# Nanobody side chains at the surface of a lactose-specific IIa protein

The target is the lactose-specific IIa component of the PTS system from Erysipelotrichales.

Target sequence: MKQTKEECVITAAMNIILHAGNARNILRDAGKRIAEGQNMDAIAQQLEEARDSILLAHKAQTDILHEEAEGKHIEVTVLFSHAQDTLMTTQSELFFVETLYELEMNRRK

Starting nanobody, numbered sequentially rather than by an antibody scheme: QLQLVETGGGLVKPGGSLRLSCVVSGFDLGLHNMAWVRQAPGKELEWVSSIMGLFGITYYEDSVKGRFTISTDNAKNTLYLQMSSLKPEDTAVYYCARAIGFFKYGKFIHWGQGTQVTVSS

Modelled complex:
């Protein structure tokens, strides 16, 4: 008994949202802590944790892309489209919070 | 177990070329910010070049722009630094590093053992 193609896409979308959402929560807190002037070593650890969550979301996305490359049809759902948007916007947030981190490191030197 | 292993260093005359390699295990370098840093004898670490894996964006220190090229081969999980028009001031131990940030003020969190590059007539 195997999952249907529909169930695989829904599962992938839910995992993407879960992991990207977790990363976004961490990034939001990290950005706040940068603004508050908190300890930068602890913030660096947060950024690494957020990246790990983004990598888990990427793995869920990549697993679906491998299915399509093997000739399996994948239907785009509103849920999967939302999951992709969540991942891409969270990646953009990572870039900007890393930029803020580097600015603050330069400011404190 | 995280491991970064640099190779490809050596002795070369001014104007020469070398290609440094960094084989990475324990993480997927294609999704991380990676950098080359160097240290000349008795000097502080100097950032040389970075690649932002998620975005494929590269950055270079001004003194190496046009002479050095950073790249990756994600299938081999390997980072490269192609060096050309080498000068005596490029003499240093070169380290491959995983970074937070992408520029000289970033934090470098994992390093390899380094590979010696000596540019001498």
């Amino acid at each position: 008994m195997k999952q249907t193609k529909e169930e695989c896409v829904i599962t992938a979308a839910m995992n993407i949202i879960l992991h990207a959402g977790n990363a976004r929560n961490i990034l939001r807190d990290a950005g706040k802590r940068i603004a508050e002037g908190q300890n930068m070593d602890a913030i660096a650890q947060q950024l690494e944790e957020a990246r790990d969550s983004i990598l888990l979301a990427h793995k869920a996305q990549t697993d679906i892309l491998h299915e399509e490359a093997e000739g399996k049809h994948i239907e785009v759902t509103v849920l999967f489209s939302h999951a992709q948007d969540t991942l891409m916007t969270t990646q953009s947030e990572l870039f900007f919070v890393e930029t803020l981190y580097e600015l603050e490191m330069n400011r404190r030197k | 177990q995280l491991q970064l292993v640099e190779t490809g260093g050596g002795l070369v005359k001014p104007g020469g070329s070398l290609r440094l390699s960094c084989v990475v295990s324990g993480f997927d370098l294609g999704l991380h910010n990676m950098a080359w840093v160097r240290q000349a004898p008795g000097k502080e670490l100097e950032w040389v070049s970075s690649i932002m894996g998620l975005f494929g964006i590269t950055y270079y220190e001004d003194s190496v722009k046009g002479r050095f090229t950073i790249s990756t081969d994600n299938a081999k999980n390997t980072l490269y630094l192609q060096m050309s028009s080498l000068k005596p001031e490029d003499t240093a131990v070169y380290y491959c590093a995983r970074a937070i940030g992408f520029f000289k003020y970033g934090k470098f969190i994992h390093w390899g053992q380094g590979t010696q590059v000596t540019v001498s007539s």

All structures and binding effects here are model predictions, and experiments might show something different.

## CDR1 and CDR3 against the target helices

Step 1 combines the binder mutations L31E and I100Y and is predicted to weaken binding greatly. In the starting design, binder L31 rests against target L55 and makes a backbone hydrogen bond to target R51, while binder I100 packs against target A44 and Y101. The variant cannot be placed reliably on the target. A charge at one nonpolar contact or a bulky ring at the other could be responsible. The starting design remains the parent sequence, the best so far and the basis for the next step.

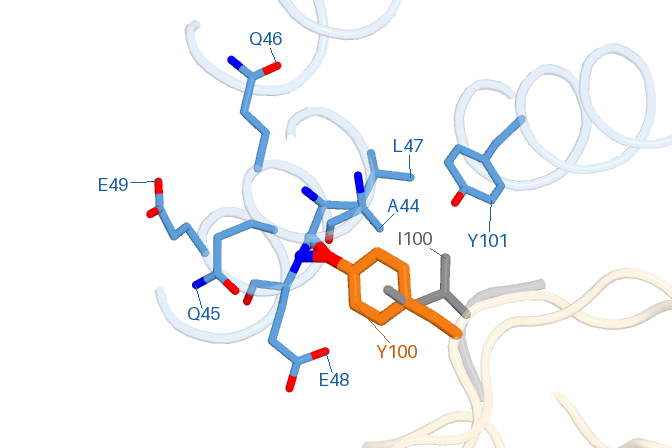
Binder I100Y, with the old side chain in gray, the new one in orange, and target residues including A44, E48 and Y101 in blue. Throughout, dashed lines are the polar contacts of just the one model drawn; a bond that most other predictions lack is treated as absent in the text.

Step 2, H32S, is expected to hurt and is not kept. Binder H32 lies against target R51, and with serine there the binding geometry becomes uncertain. Serine is probably too small to replace the flat surface that a ring offers the arginine.

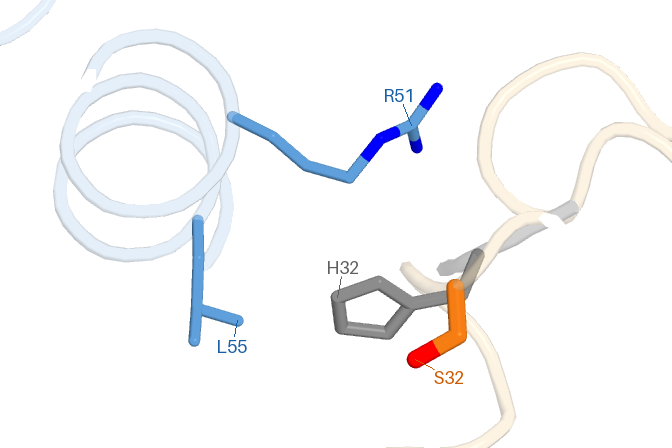
Binder H32S beside target R51 and L55.

Step 3 makes R98K, I100V and Y105V, and the predicted effect is negative. In the parent sequence, R98 forms a salt bridge with target E48, I100 touches target A44 and Y101, and Y105 lies along target E102, N106 and K109. All three replacements are shorter and may not reach these partners, though no dependable structure emerges to show this. The mutations are dropped.

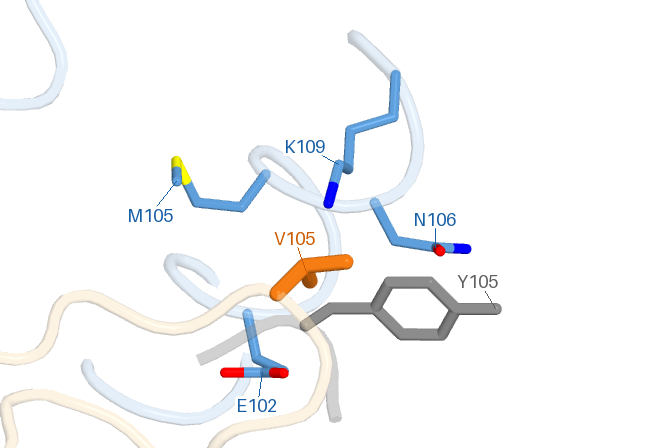
Binder Y105V near target E102, M105, N106 and K109.

Step 4 pairs L31T with Y105W and leaves predicted binding about the same. Binder T31 preserves the contacts with target R51 and L55. Binder W105 keeps the backbone hydrogen bond to target E102 and still packs against target E102 and N106, trading contact with target K109 for a hydrogen bond to N106. Most interactions thus survive, and the parent sequence stays.

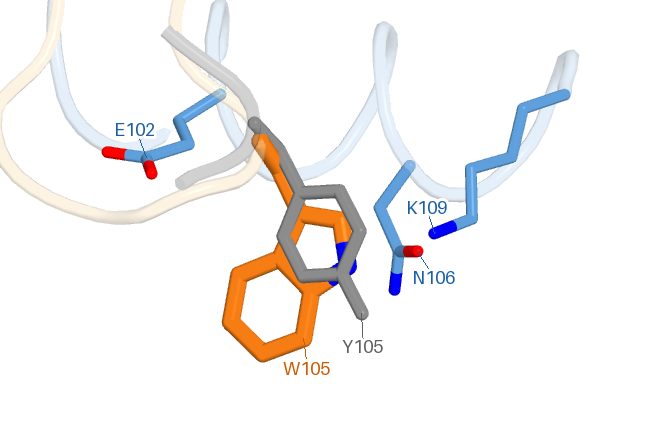
Binder Y105W with target E102, N106 and K109.

## Around target R51 and F95

Step 5, with H32E, N33Y and F55Q, is computed to be unfavorable and is set aside. It replaces the binder rings that touch target R51 and F95, along with the asparagine that hydrogen bonds to target E98. Glutamate might seem a natural partner for R51, but the complex is too uncertain to show any such pairing.

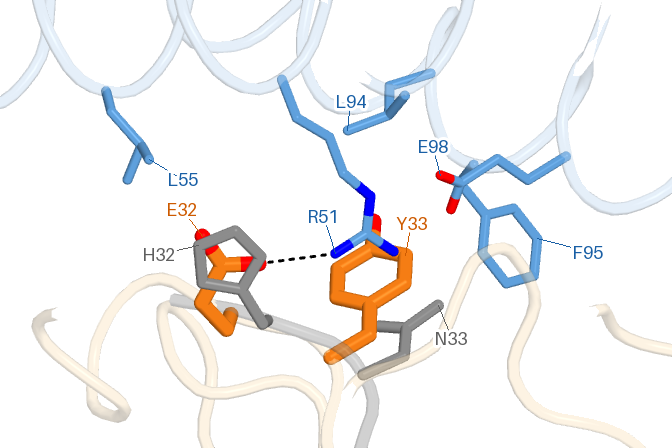
Binder N33Y and H32E among target R51, L55, F95 and E98.

Step 6 introduces M52Y, K104H and G106K, and the variant is expected to be a much weaker binder. In the parent sequence, which is retained, M52 touches target F95 and the backbones of K104 and G106 hydrogen bond to target E102. The variant has no reliable placement. Tyrosine may crowd F95, or replacing glycine may distort the loop around E102.

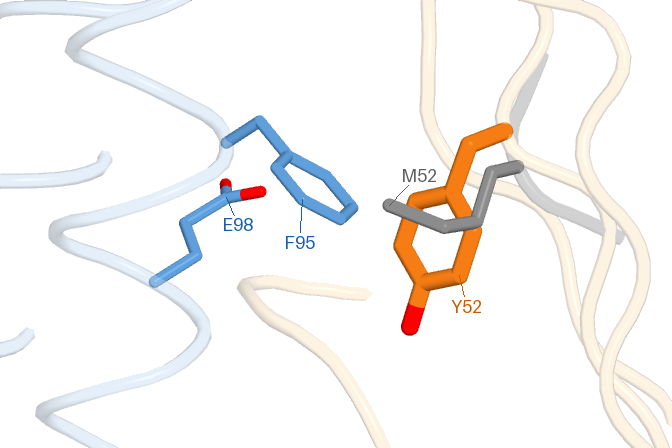
Binder M52Y next to target F95 and E98.

Step 7, H32Y, is predicted to strengthen binding. Tyrosine keeps the contact with target R51, extends to target L55 and hydrogen bonds to target D52. Elsewhere, binder F102 gains contact with target E98. The longer, hydroxyl-tipped ring apparently covers more of the helix in this background, and H32Y enters the parent sequence.

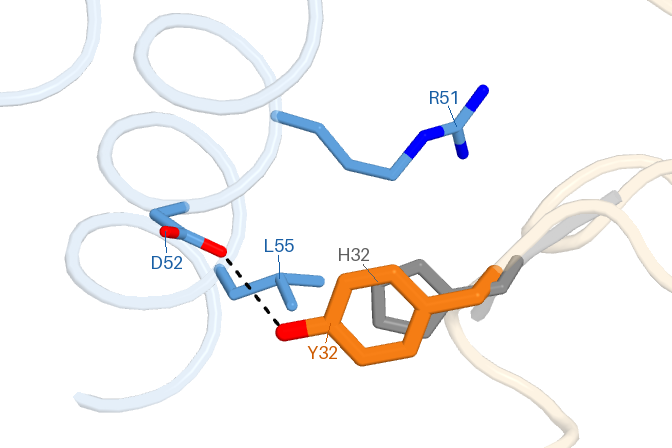
Binder H32Y with target R51, D52 and L55.

## CDR2 and CDR3 along the helix bearing target E102

Step 8 makes I100D and Y105L, with a strongly negative predicted effect, so neither is kept. Binder I100 sits among target A44, L47, E48 and Y101, while binder Y105 leans on target N106. Aspartate would put a negative charge in a largely nonpolar site beside a glutamate. That is a plausible cost, but the variant's geometry is unresolved and the leucine may also contribute.

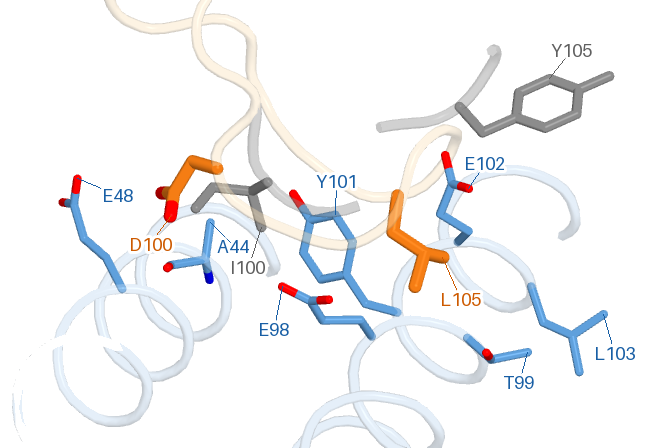
Binder I100D and Y105L, laid onto the earlier design's pose, near target A44, E48, Y101 and E102.

Step 9 combines L54F, F102H and F103G and is computed to be favorable. Where binder L54 only grazed the surface, F54 packs against target I54, H58 and Q91. Binder H102 keeps the old ring's contacts with target F95, E98 and T99, and adds hydrogen bonds to T99 and the backbone of F95. Binder G103 gives up packing on target E102 but retains its backbone hydrogen bond, and binder Y32 loses its bond to target D52. Fuller CDR2 packing and a polar ring in CDR3 could both matter. All three mutations are carried forward.

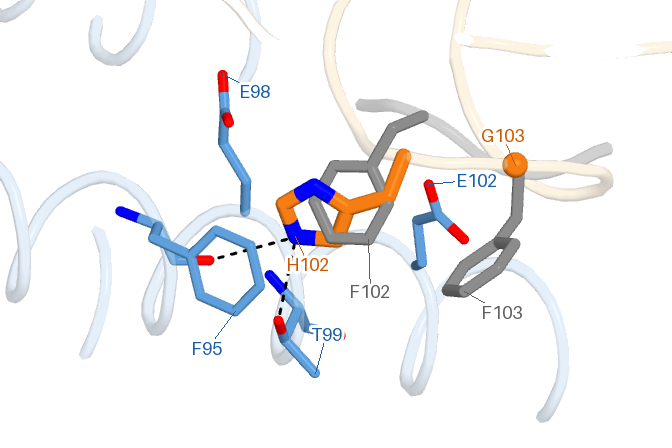
Binder F102H and F103G against target F95, E98, T99 and E102.

In step 10, F55P and K104G are predicted to weaken binding, and both are discarded. Binder F55 touches target Q91, whereas proline finds no lasting partner, and neighboring F54 loses contact with target I54. Binder position 104 only brushes target E102 either way. Because proline restricts a backbone and glycine loosens it, altered loop shape may add to the loss of the ring.

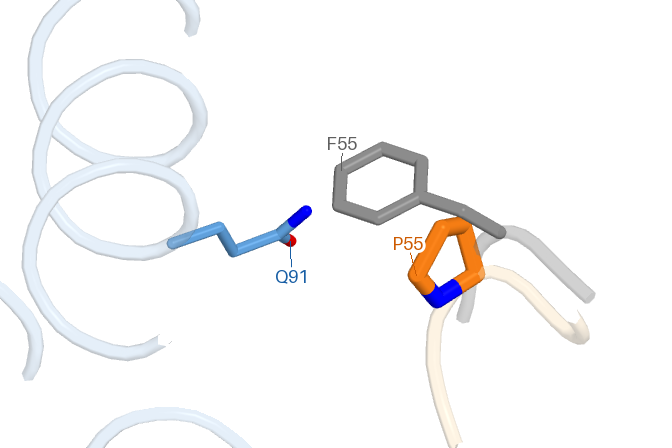
Binder F55P beside target Q91.

Step 11, G103R with G106Q, is expected to hurt considerably. Both positions keep their previous relationship to target E102, so their own contacts do not explain the result. Elsewhere, despite some new contacts, binder H102 and Y105 lose hydrogen bonds to target F95 and N106, respectively. Replacing the glycines may shift CDR3, and the parent sequence keeps them.

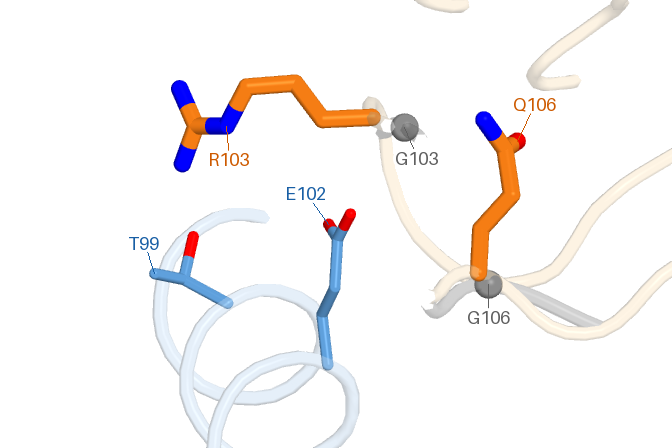
Binder G103R and G106Q near target T99 and E102.

Step 12 makes Y32H and M52S, and the predicted effect is positive. The restored histidine touches target R51 but no longer L55. Binder M52 had no stable contact at this stage, S52 only skims target F95, and binder H102 loses contacts with target T99. These changes do not account for the gain, and neither mutation is tested alone in this background. Both pass into the parent sequence.

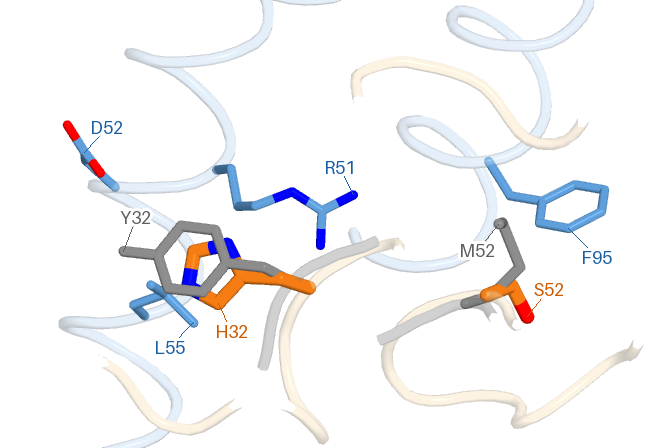
Binder Y32H and M52S with target R51, D52, L55 and F95.

With F54L, F55Y and Y105D, the step 13 variant is expected to be a weaker binder and is not adopted. Binder L54 holds only target Q91, giving up I54, L55 and H58. Binder Y55 adds hydrogen bonds to the backbone of target Q91 and S92. Binder D105 forms a salt bridge with target K109, but both it and binder G106 lose their backbone bonds to target E102. The new polar contacts apparently do not repay these losses.

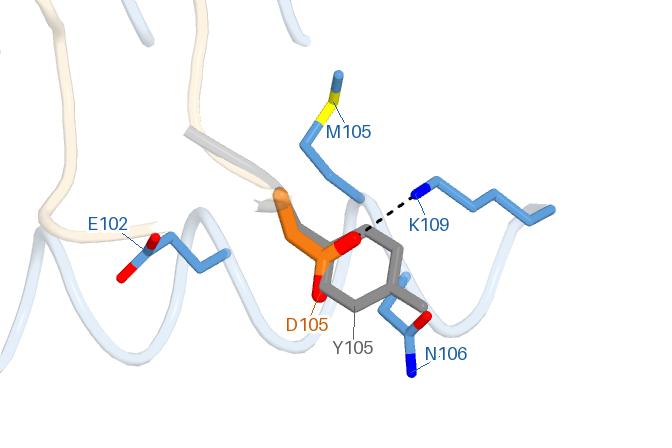
Binder Y105D alongside target E102, N106 and K109.

## The patches at target A44 and F95

Step 14, I100L, is computed to be roughly neutral. Leucine still packs against target A44, L47 and Y101, though not E48. Binder K107 loses its salt bridge to target D41, while binder H102 and Y105 each gain a hydrogen bond. The site seems to accept a similarly sized aliphatic group, but the parent sequence keeps isoleucine.

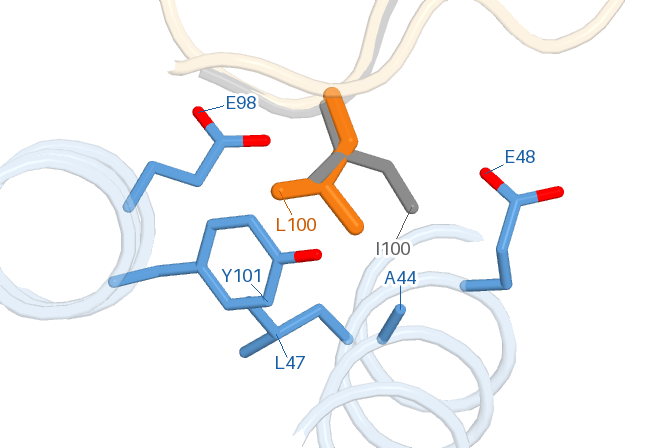
Binder I100L among target A44, L47, E48 and Y101.

Step 15, I57W, makes little predicted difference and is not carried forward. Both side chains touch only target F95, so the larger ring appears to find no additional surface to use.

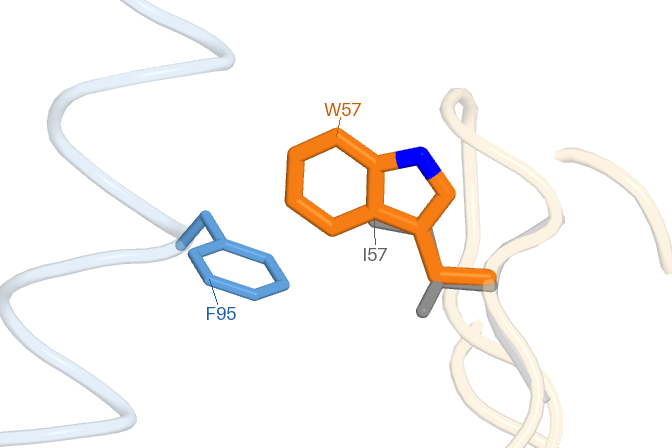
Binder I57W against target F95.

## Between target E98, Y101 and E102

Step 16, G101N, is predicted to weaken binding. Binder G101 lies just at the edge of target E98 and E102. Asparagine packs against E102, and the backbone bonds to that glutamate rearrange: binder H102 and G106 lose theirs while binder K104 gains one. A side chain here seems to disturb the loop's fit, and glycine stays.

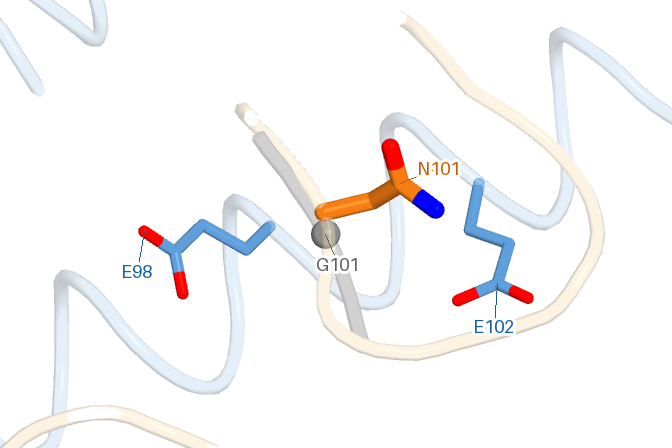
Binder G101N by target E98 and E102.

For step 17, G101Y, the predicted effect is strongly negative. The new binder tyrosine touches target E98, Y101 and E102. However, binder I100 loses target Y101, binder F54 loses target L55, and binder G106 loses its bond to E102. The ring probably makes room for itself by displacing existing contacts, and it is rejected.

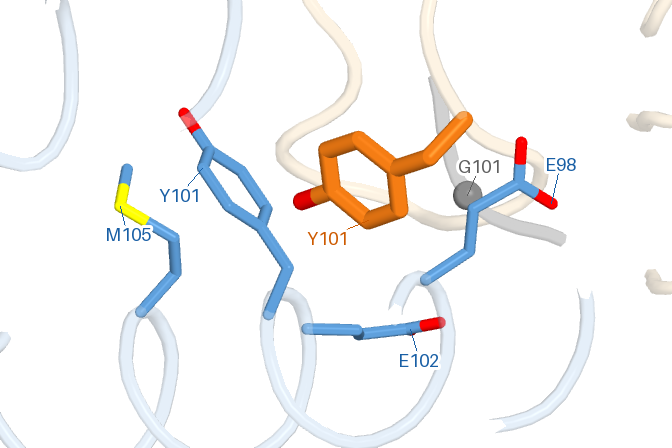
Binder G101Y among target E98, Y101, E102 and M105.

Step 18 joins G101N with G103K and is computed to be highly unfavorable, leaving the parent sequence unchanged. Binder N101 touches target Y101 and hydrogen bonds to target E102, but binder positions 102 and 103 lose their backbone bonds to that glutamate. The salt bridge from binder R98 to target E48 also disappears. The drop exceeds that of G101N alone, suggesting that lysine adds a cost even beside an acidic partner.

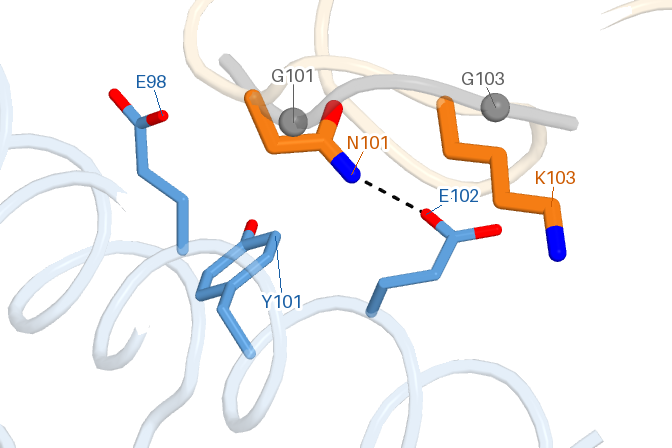
Binder G101N and G103K with target E98, Y101 and E102.

Step 19 makes S52T, F54T and I100F, which together are expected to hurt greatly and are not kept. Binder T52, like serine, hardly reaches target F95. Binder T54 retains only target Q91, and binder F100 touches target A44, L47 and E48 but loses target Y101. Too little bulk at position 54 and too much at position 100 are both plausible causes.

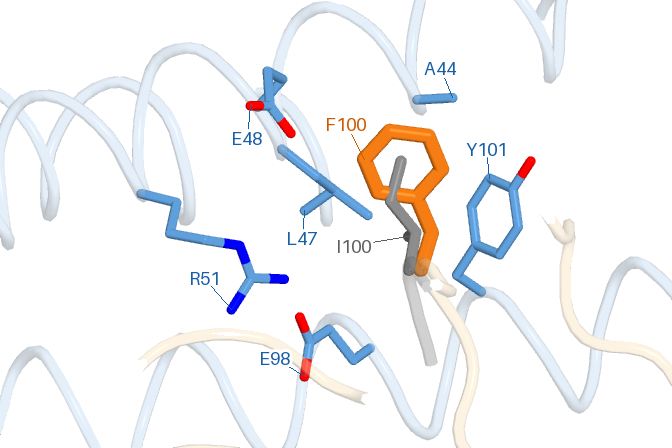
Binder I100F near target A44, L47, E48 and Y101.

## The whole interface

The best design is the one from step 12. It differs from the start by M52S, L54F, F102H and F103G and is expected to be a much stronger binder, although its interface is modelled with only moderate confidence.

Final sequence: QLQLVETGGGLVKPGGSLRLSCVVSGFDLGLHNMAWVRQAPGKELEWVSSISGFFGITYYEDSVKGRFTISTDNAKNTLYLQMSSLKPEDTAVYYCARAIGHGKYGKFIHWGQGTQVTVSS

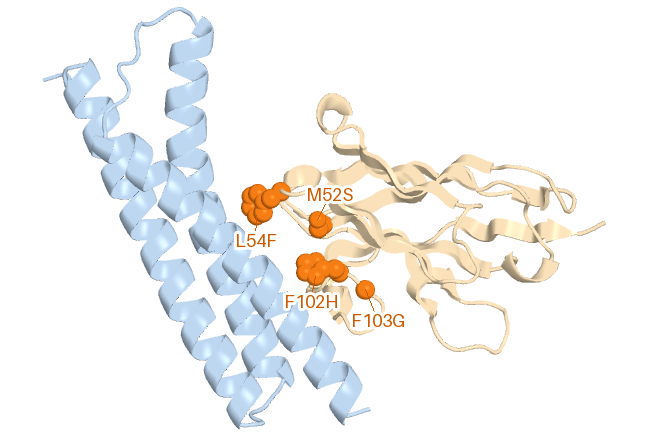
The final complex, with the target in pale blue, the binder in pale orange and the side chains that differ from the start as orange spheres.

The predictions favor a CDR3 that surrounds target E102 with backbone hydrogen bonds, here from binder positions 102, 103, 105 and 106. The preferred loop has glycines at 101, 103 and 106, histidine at 102 and an aromatic ring at 105. Binder position 100 suits isoleucine or leucine against target A44, L47 and Y101, while binder R98 and K107 pair with target E48 and D41.

In CDR2, they favor phenylalanines at 54 and 55, covering target I54, L55, H58, Q91 and F95, accompanied by serine at 52. In CDR1, they favor a ring at 32 against target R51, and binder N33 supplies a hydrogen bond to target E98.

The predictions argue most directly against serine at binder position 32 and added bulk at 101. Combinations that put a charge or an aromatic ring at binder position 100, shrink 54 or replace the CDR3 glycines with long side chains also fare poorly, though the individual contributions remain unresolved.